Side-chain swaps in a minibinder against a BMC domain protein

The binder covers a helix and the neighbouring strands of a BMC domain-containing protein from Bacillales, a surface that mixes hydrophobic and charged side chains. It is an 85-residue minibinder and meets this target mainly through its third and fourth helices. All structures and outcomes here come from computation, not experiment.

Target sequence: MREALGMVETIGMTAAIRAADMMIKCAYIEVAGFEKSGAGYVTVLIKGSTASVQAALEIGEEEAGRTGQIIAVHAINNPYEGIRSLIPVDRMENEDEEL

Starting binder: SFSQRDFDLVDALKKIVMPLLRAGDRKSARKEFLGFLKNAENAEFKEFYQVIRGIPSDKDMEIFIKIFFEILSSFKAQFDAEQAN

Folding the sequences together gives this model.
Amino acid sequence: MREALGMVETIGMTAAIRAADMMIKCAYIEVAGFEKSGAGYVTVLIKGSTASVQAALEIGEEEAGRTGQIIAVHAINNPYEGIRSLIPVDRMENEDEEL
Amino acid sequence: SFSQRDFDLVDALKKIVMPLLRAGDRKSARKEFLGFLKNAENAEFKEFYQVIRGIPSDKDMEIFIKIFFEILSSFKAQFDAEQAN
Repeated sequence: MREALGMVETIGMTAAIRAADMMIKCAYIEVAGFEKSGAGYVTVLIKGSTASVQAALEIGEEEAGRTGQIIAVHAINNPYEGIRSLIPVDRMENEDEEL
Repeated sequence: SFSQRDFDLVDALKKIVMPLLRAGDRKSARKEFLGFLKNAENAEFKEFYQVIRGIPSDKDMEIFIKIFFEILSSFKAQFDAEQAN
């Protein structure tokens, strides 16, 4: 199993819930959690395949352009088994990937 | 921002709404959930109500309800940790 992680940082709870809903409906991802910062921003954590996470983040970023409620998106494409995993590797999963 | 009272009210709501969803009664779950948000004093709950009140699909509403409880659970965990230290 290889799961990429994604992070979407939003302004407020409502934006986070909307972003999560849109991403779940449009890509095969799961919400891994939410974190509230001291500044009142909310980070939505998502997981899934590299392709699914990337698709979800594009959807989230596009919504951010419309509403101004999303500050940043980030992907971690193979936190367990990165590209260096293909060269006699022993750890698998961080920035990620293989080939 | 959220107070202890807000989290207590959300916990009480969850105990009403989640059994309805588990029983497949999406219409009752929606009614209870939207009623809570509509009458809430907390501005963030009122804002959320305005965004979701018009969603036509009870299946789509169930997704929003579940996400709402997940996000408030996360915020409560952070709130509880801050109060402990």

The target helix presents Met13, Thr14, Ile17, Arg18, Asp21 and Lys25, and the strands add Phe34, Lys36 and Val42. Every swap is in the binder, and each candidate is built on the running best, initially the starting design.

Against the running best, the p.Glu70His candidate loses heavily on predicted affinity. Glu70, on binder helix 4, only grazes target Phe34, and with histidine there the binder cannot be placed reliably. So slight a contact does not explain the loss, and the swap is dropped.

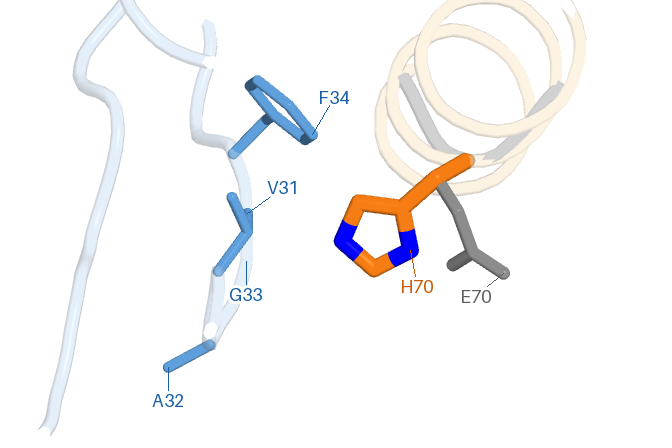
The p.Glu70His variant on the earlier pose, with the old side chain gray, the new one orange and target Val31 to Phe34 blue. These views use one predicted model apiece and draw its polar contacts as dashes; the text follows the consensus of the predictions, so the two can differ.

Under p.Ile71Ala, modelled binding is worse. Ile71 on helix 4 rests against target Met13, Ile17 and Phe34, whereas the alanine variant has no dependable pose. The starting design may need that hydrophobic bulk, and it keeps isoleucine.

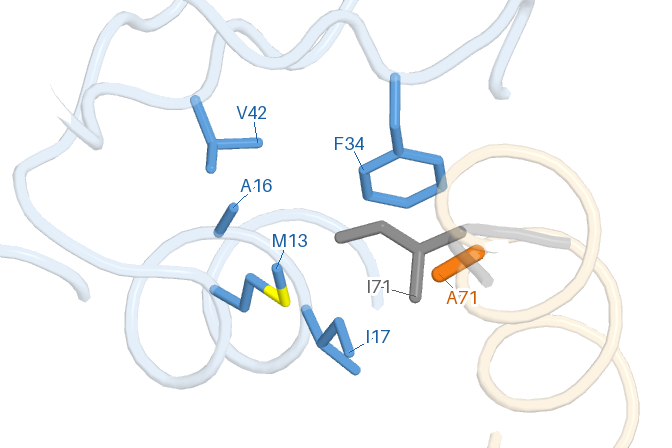
The p.Ile71Ala swap among target Met13, Ile17, Phe34 and Val42.

The p.Glu47Gln swap greatly weakens predicted binding and is set aside. Glu47 on helix 3 just brushes target Thr14. Glutamine keeps the shape but removes the charge, and the binder's placement becomes uncertain, for reasons the contacts do not reveal.

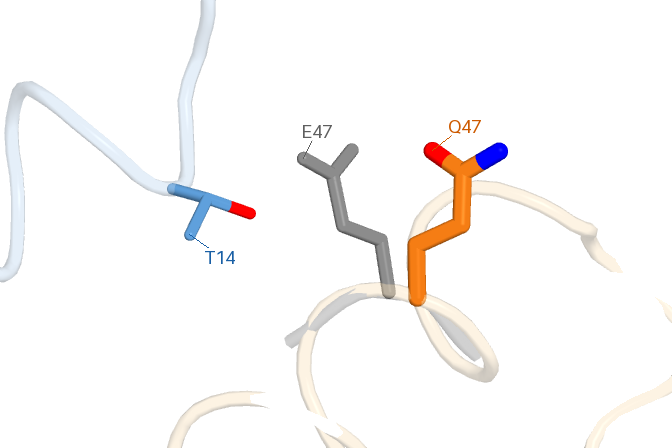
The p.Glu47Gln swap beside target Thr14.

The p.Glu70Gln/p.Gln78Met candidate is expected to lose much of its affinity. On helix 4, Glu70 skims target Phe34, while Gln78 lies against target Lys36 and hydrogen bonds to its backbone. Methionine lacks the amide for that bond, but with paired swaps and no trustworthy pose, neither can be blamed alone. Both are dropped.

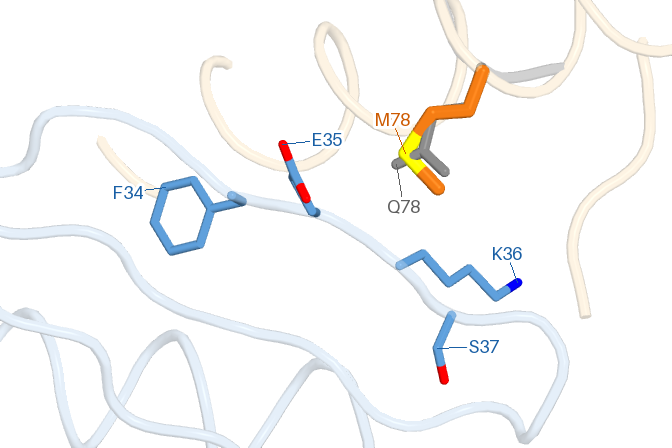
The p.Gln78Met swap, laid onto the earlier pose, near target Phe34 to Ser37.

According to the prediction, p.Gln78Asp binds far worse than the running best. An acid might seem to suit target Lys36, yet no convincing complex emerges. Glutamine's hydrogen bond is to the lysine's backbone, which the shorter aspartate may be unable to engage. Gln78 stays.

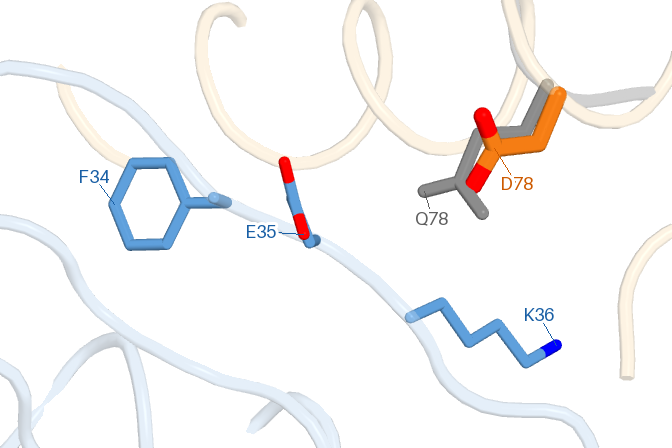
The p.Gln78Asp variant on the earlier pose, with target Phe34, Glu35 and Lys36.

Computed against the running best, p.Ile63Arg is positive for binding. Ile63 on helix 4 hardly reaches target Asp21 and Lys25. Arginine forms a salt bridge with Asp21 and lies along Lys25, despite their like charges. Binder Asp60 loses its bridge to Lys25, while binder Glu44 and Glu47 gain contact with target Met13 and Thr14, respectively. A long, charged side chain seems to suit this polar edge, and the candidate becomes the running best.

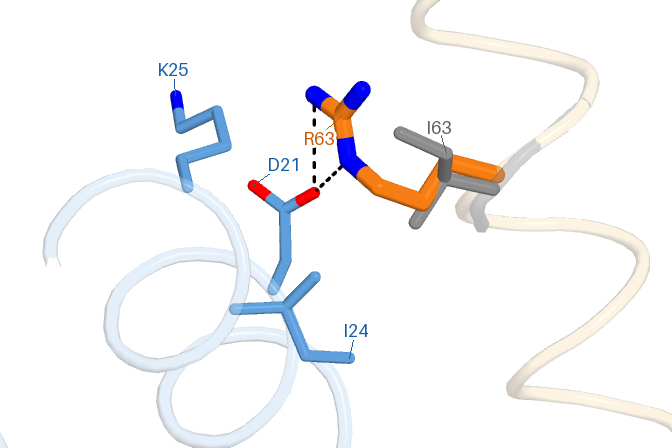
The p.Ile63Arg swap with target Asp21, Ile24 and Lys25.

Against this running best, p.Glu70His wins on predicted affinity and is carried forward. Where glutamate only grazes target Phe34, the histidine ring settles against both Val31 and Phe34. Binder Ser74 gains a hydrogen bond to the Phe34 backbone, although helix 3 gives up hydrogen bonds to target Met13 and Thr14. The same swap is costly in the starting design, so Arg63 may steady the complex enough for histidine to help.

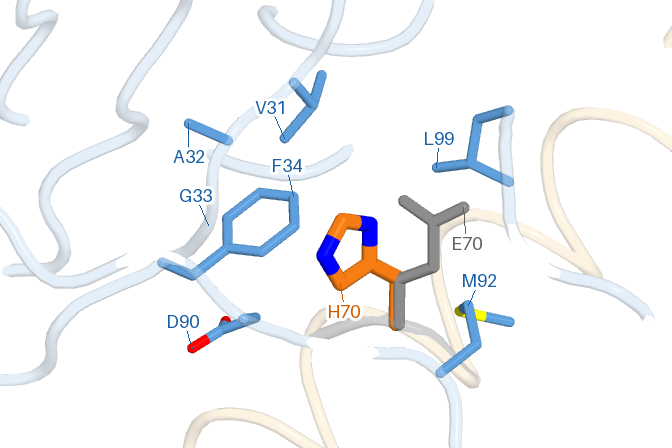
The p.Glu70His swap near target Val31 to Phe34, with the old binder laid onto the new pose.

Under p.Phe48Gln/p.Phe68Tyr, computed binding is much worse. Phe48 on helix 3 covers target Thr14 and Ile17, and Phe68 on helix 4 lightly touches target Met13 and Ile17. The variant cannot be positioned with confidence and is discarded. Added polarity beside a hydrophobic patch is a plausible cause, though each swap's share is unknown.

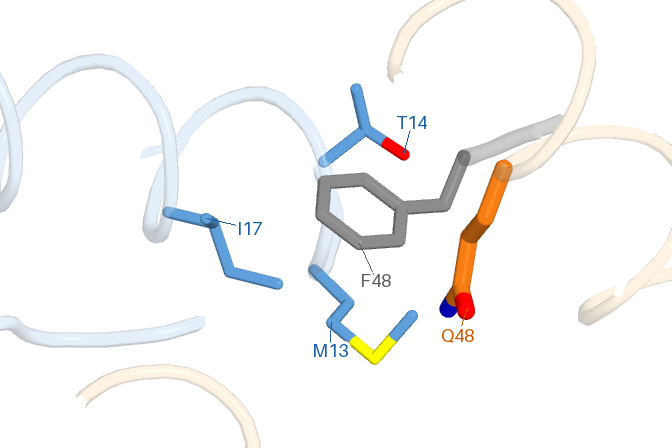
The p.Phe48Gln swap, laid onto the earlier pose, with target Met13, Thr14 and Ile17.

The p.Ile67Tyr swap sharply weakens modelled binding. Ile67 on helix 4 nestles among target Ile17, Ala20, Asp21 and Ile24. Tyrosine leaves Asp21 and Ile24 for Val31 and Phe34, and binder His70 loses its contact with Val31. The ring is probably too large for this seat, so isoleucine remains.

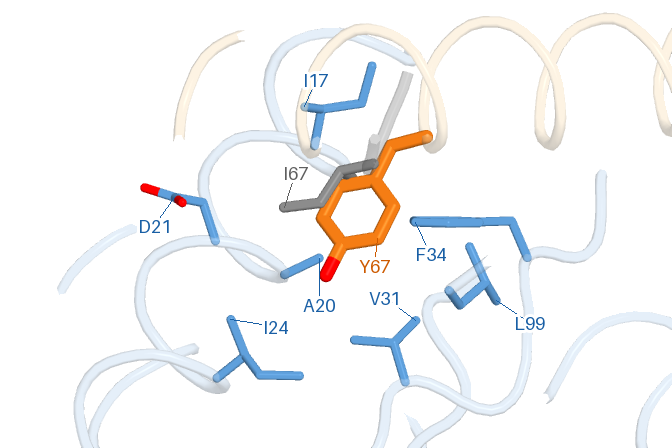
The p.Ile67Tyr swap among target Ile17, Ala20, Asp21, Ile24, Val31 and Phe34.

The p.Val51Ser/p.Ile71Ala candidate is expected to gain affinity. Val51 on helix 3 leans on target Thr14 and Arg18, whereas serine hydrogen bonds to Arg18 through both side chain and backbone. Ala71 gives up target Met13 but retains Ile17 and Phe34. Binder Phe64, Ile67 and Phe68 gain contact with target Arg18, Phe34 and Met13, respectively, suggesting a closer fit. Both swaps are carried forward, and the credit belongs to the pair, since neither is tested alone on this background.

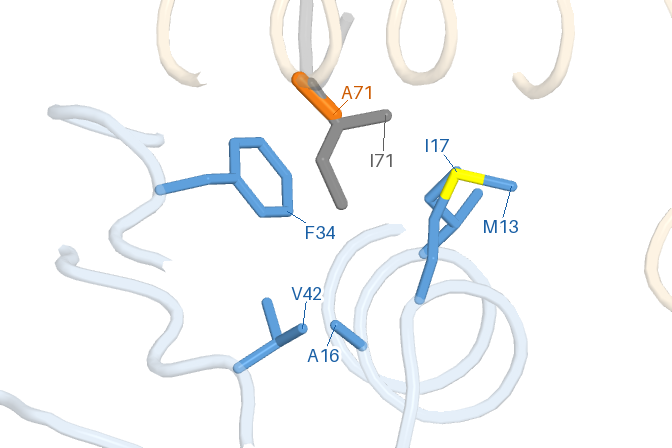
The p.Ile71Ala swap with target Met13, Ala16, Ile17, Phe34 and Val42.

According to the prediction, p.Phe48Val/p.Ala71Phe binds worse than the running best. Val48 still meets target Met13 and Thr14, but loses Ile17 and the backbone hydrogen bond to Thr14. Phe71 adds target Met13 and Val42 to alanine's contacts, while binder Glu44 loses its salt bridge to target Lys36. This comparison alone cannot separate the swaps, and neither is kept.

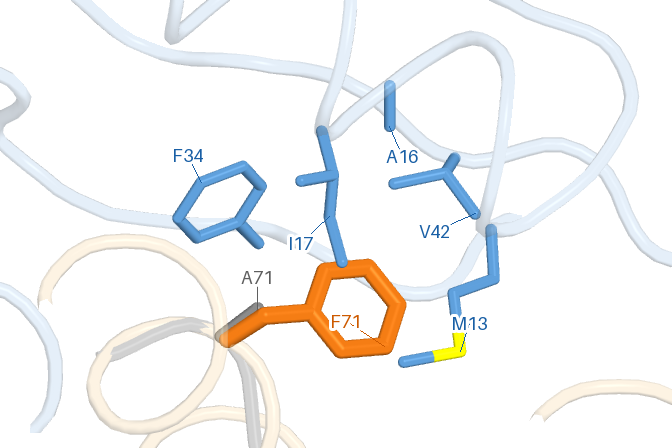
The p.Ala71Phe swap near target Met13, Ile17, Phe34 and Val42, with the old binder on the new pose.

Computed against the running best, p.Ala71Thr is negative for binding. Threonine retains target Ile17 and Phe34 and adds Met13, so lost contact is not the explanation. Its hydroxyl may be poorly accommodated among these nonpolar groups. Ala71 stays.

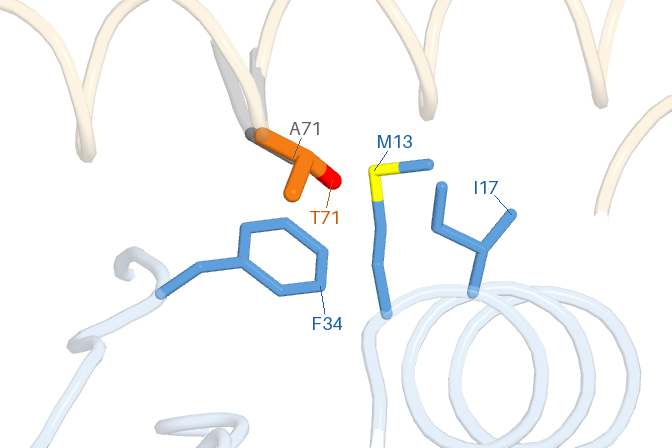
The p.Ala71Thr swap with target Met13, Ile17 and Phe34.

Against the running best, p.Ile67Leu ties on predicted affinity. Leucine preserves the contacts with target Ile17, Ala20, Asp21 and Ile24, losing only Phe34. An aliphatic side chain of the same size apparently serves as well, and the running best keeps Ile67.

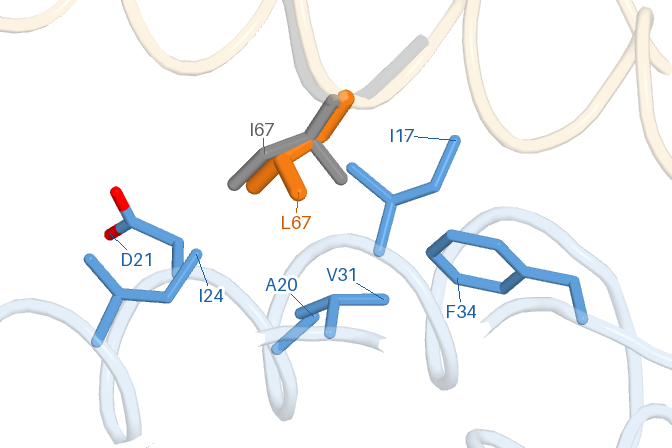
The p.Ile67Leu swap among target Ile17, Ala20, Asp21, Ile24 and Phe34.

Under p.Ser74Asn, modelled binding is essentially unaffected. At this helix 4 position, both serine and asparagine touch target Phe34 and hydrogen bond to its backbone. Either small polar group seems able to satisfy the strand, and serine is retained.

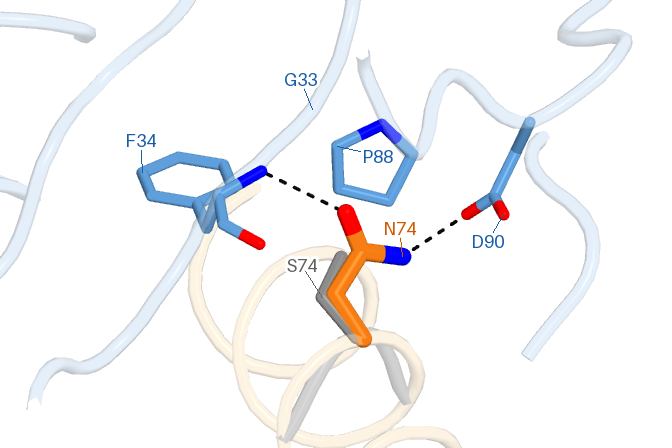
The p.Ser74Asn swap near target Gly33 and Phe34, with the old binder on the new pose.

The p.Phe75Ala swap severely weakens predicted binding and is rejected. Phe75 on helix 4 spans target Met13, Phe34, Lys36 and Val42, while alanine scarcely reaches Met13. Binder Phe2 and Phe68 also lose contact with target Lys36 and Met13, respectively. The large ring probably anchors the binder where the target's helix and strands meet.

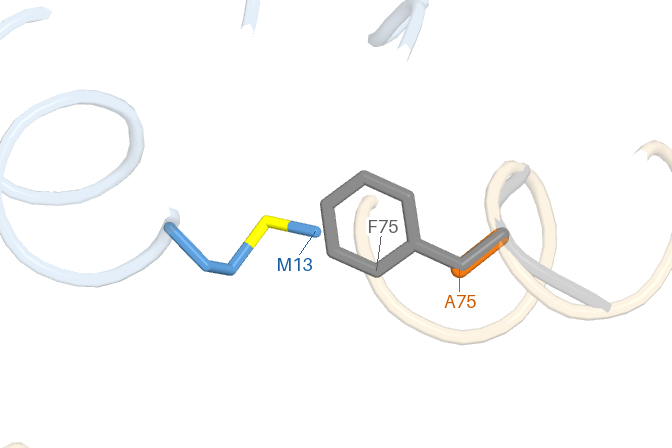
The p.Phe75Ala swap beside target Met13, with the old binder on the new pose.

The p.Ala71Phe candidate is expected to keep about the affinity of the running best. The ring reaches beyond target Ile17 and Phe34 to Met13 and Val42, but binder Phe75 loses Met13, and binder Phe2 and Glu44 lose target Lys36. Gains and losses may cancel, and Ala71 stays. This tie points to Val48 as the likely liability in p.Phe48Val/p.Ala71Phe.

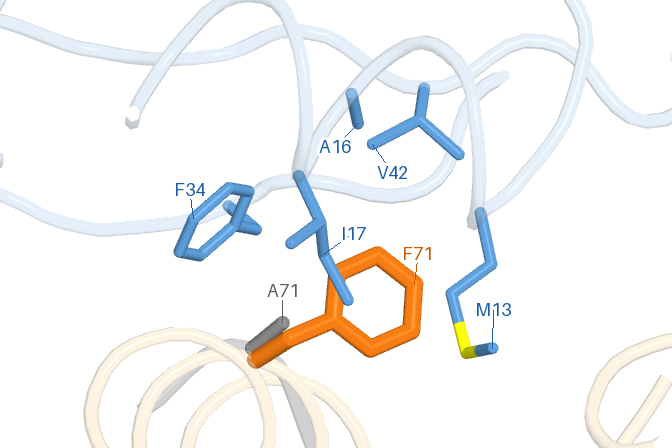
The p.Ala71Phe swap among target Met13, Ala16, Ile17, Phe34 and Val42.

According to the prediction, p.Phe64Lys binds much like the running best. Phe64 on helix 4 lies across target Ile17, Arg18 and Asp21. Lysine contacts only Asp21, forming a salt bridge, and binder Ser51 loses its hydrogen bonds to Arg18. The charge pair appears to offset these losses and no more, so Phe64 is kept.

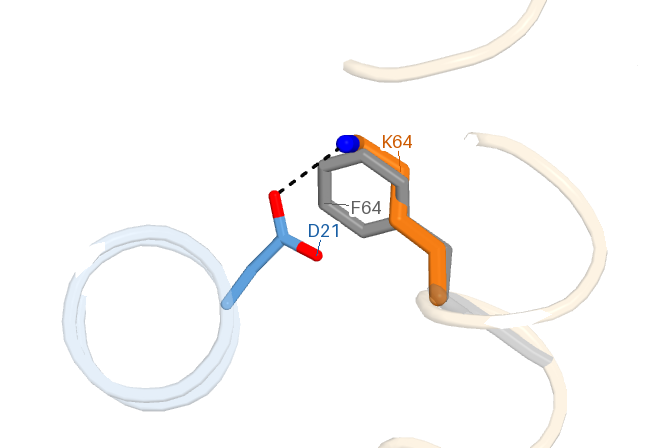
The p.Phe64Lys swap beside target Asp21, with the old binder on the new pose.

Computed against the running best, p.Arg63Lys/p.Leu72Lys is strongly negative for binding. Lys63 keeps the positive charge but loses the salt bridge to target Asp21 and the contact with Lys25. Leu72, also on helix 4, only skims target Met13, and lysine there makes no consistent target contact. The lost bridge may matter, as may disturbed packing within the binder, but the swaps are not separated. Both are dropped.

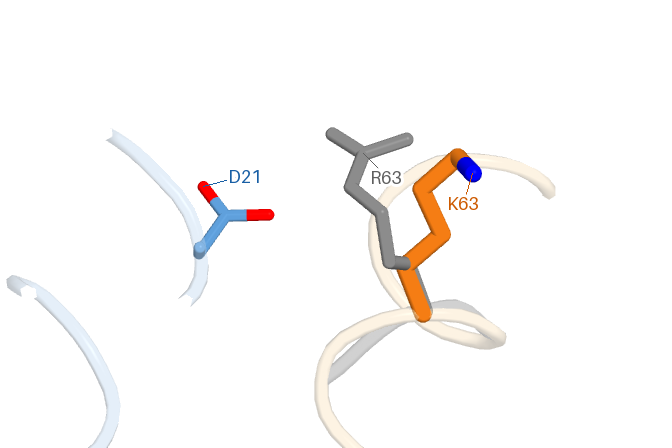
The p.Arg63Lys swap beside target Asp21, with the old binder on the new pose.

The best design overall is p.Val51Ser/p.Ile63Arg/p.Glu70His/p.Ile71Ala. It is predicted to bind far better than the start, with a confidently modelled interface.

Final binder: SFSQRDFDLVDALKKIVMPLLRAGDRKSARKEFLGFLKNAENAEFKEFYQSIRGIPSDKDMERFIKIFFHALSSFKAQFDAEQAN

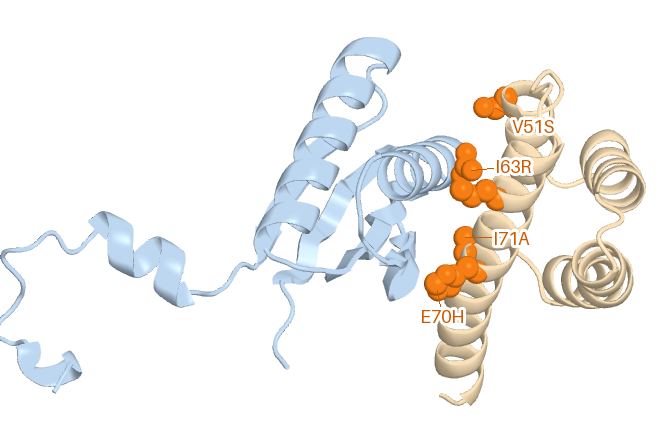
The whole final complex, with the target pale blue, the binder pale orange and the side chains that differ from the start as orange spheres.

For this target, the predictions favor a hydrophobic centre over its Met13, Ile17 and Phe34. On the binder, that means large rings at Phe48 and Phe75, and isoleucine or leucine at 67. Position 71 depends on context: isoleucine beats alanine at the start, while in the final setting alanine and phenylalanine do about equally well and threonine does worse.

Around that centre, they favor binder Arg63 paired with target Asp21 and, once it is present, His70 against target Val31 and Phe34. Binder Ser51, introduced together with Ala71, engages target Arg18. Serine or asparagine at 74 and glutamine at 78 hydrogen bond to the target's strand backbone, and position 64 accepts phenylalanine or lysine. The predictions argue against shrinking binder Phe48 or Phe75, tyrosine at 67, aspartate at 78 and, at least in the starting design, glutamine in place of Glu47.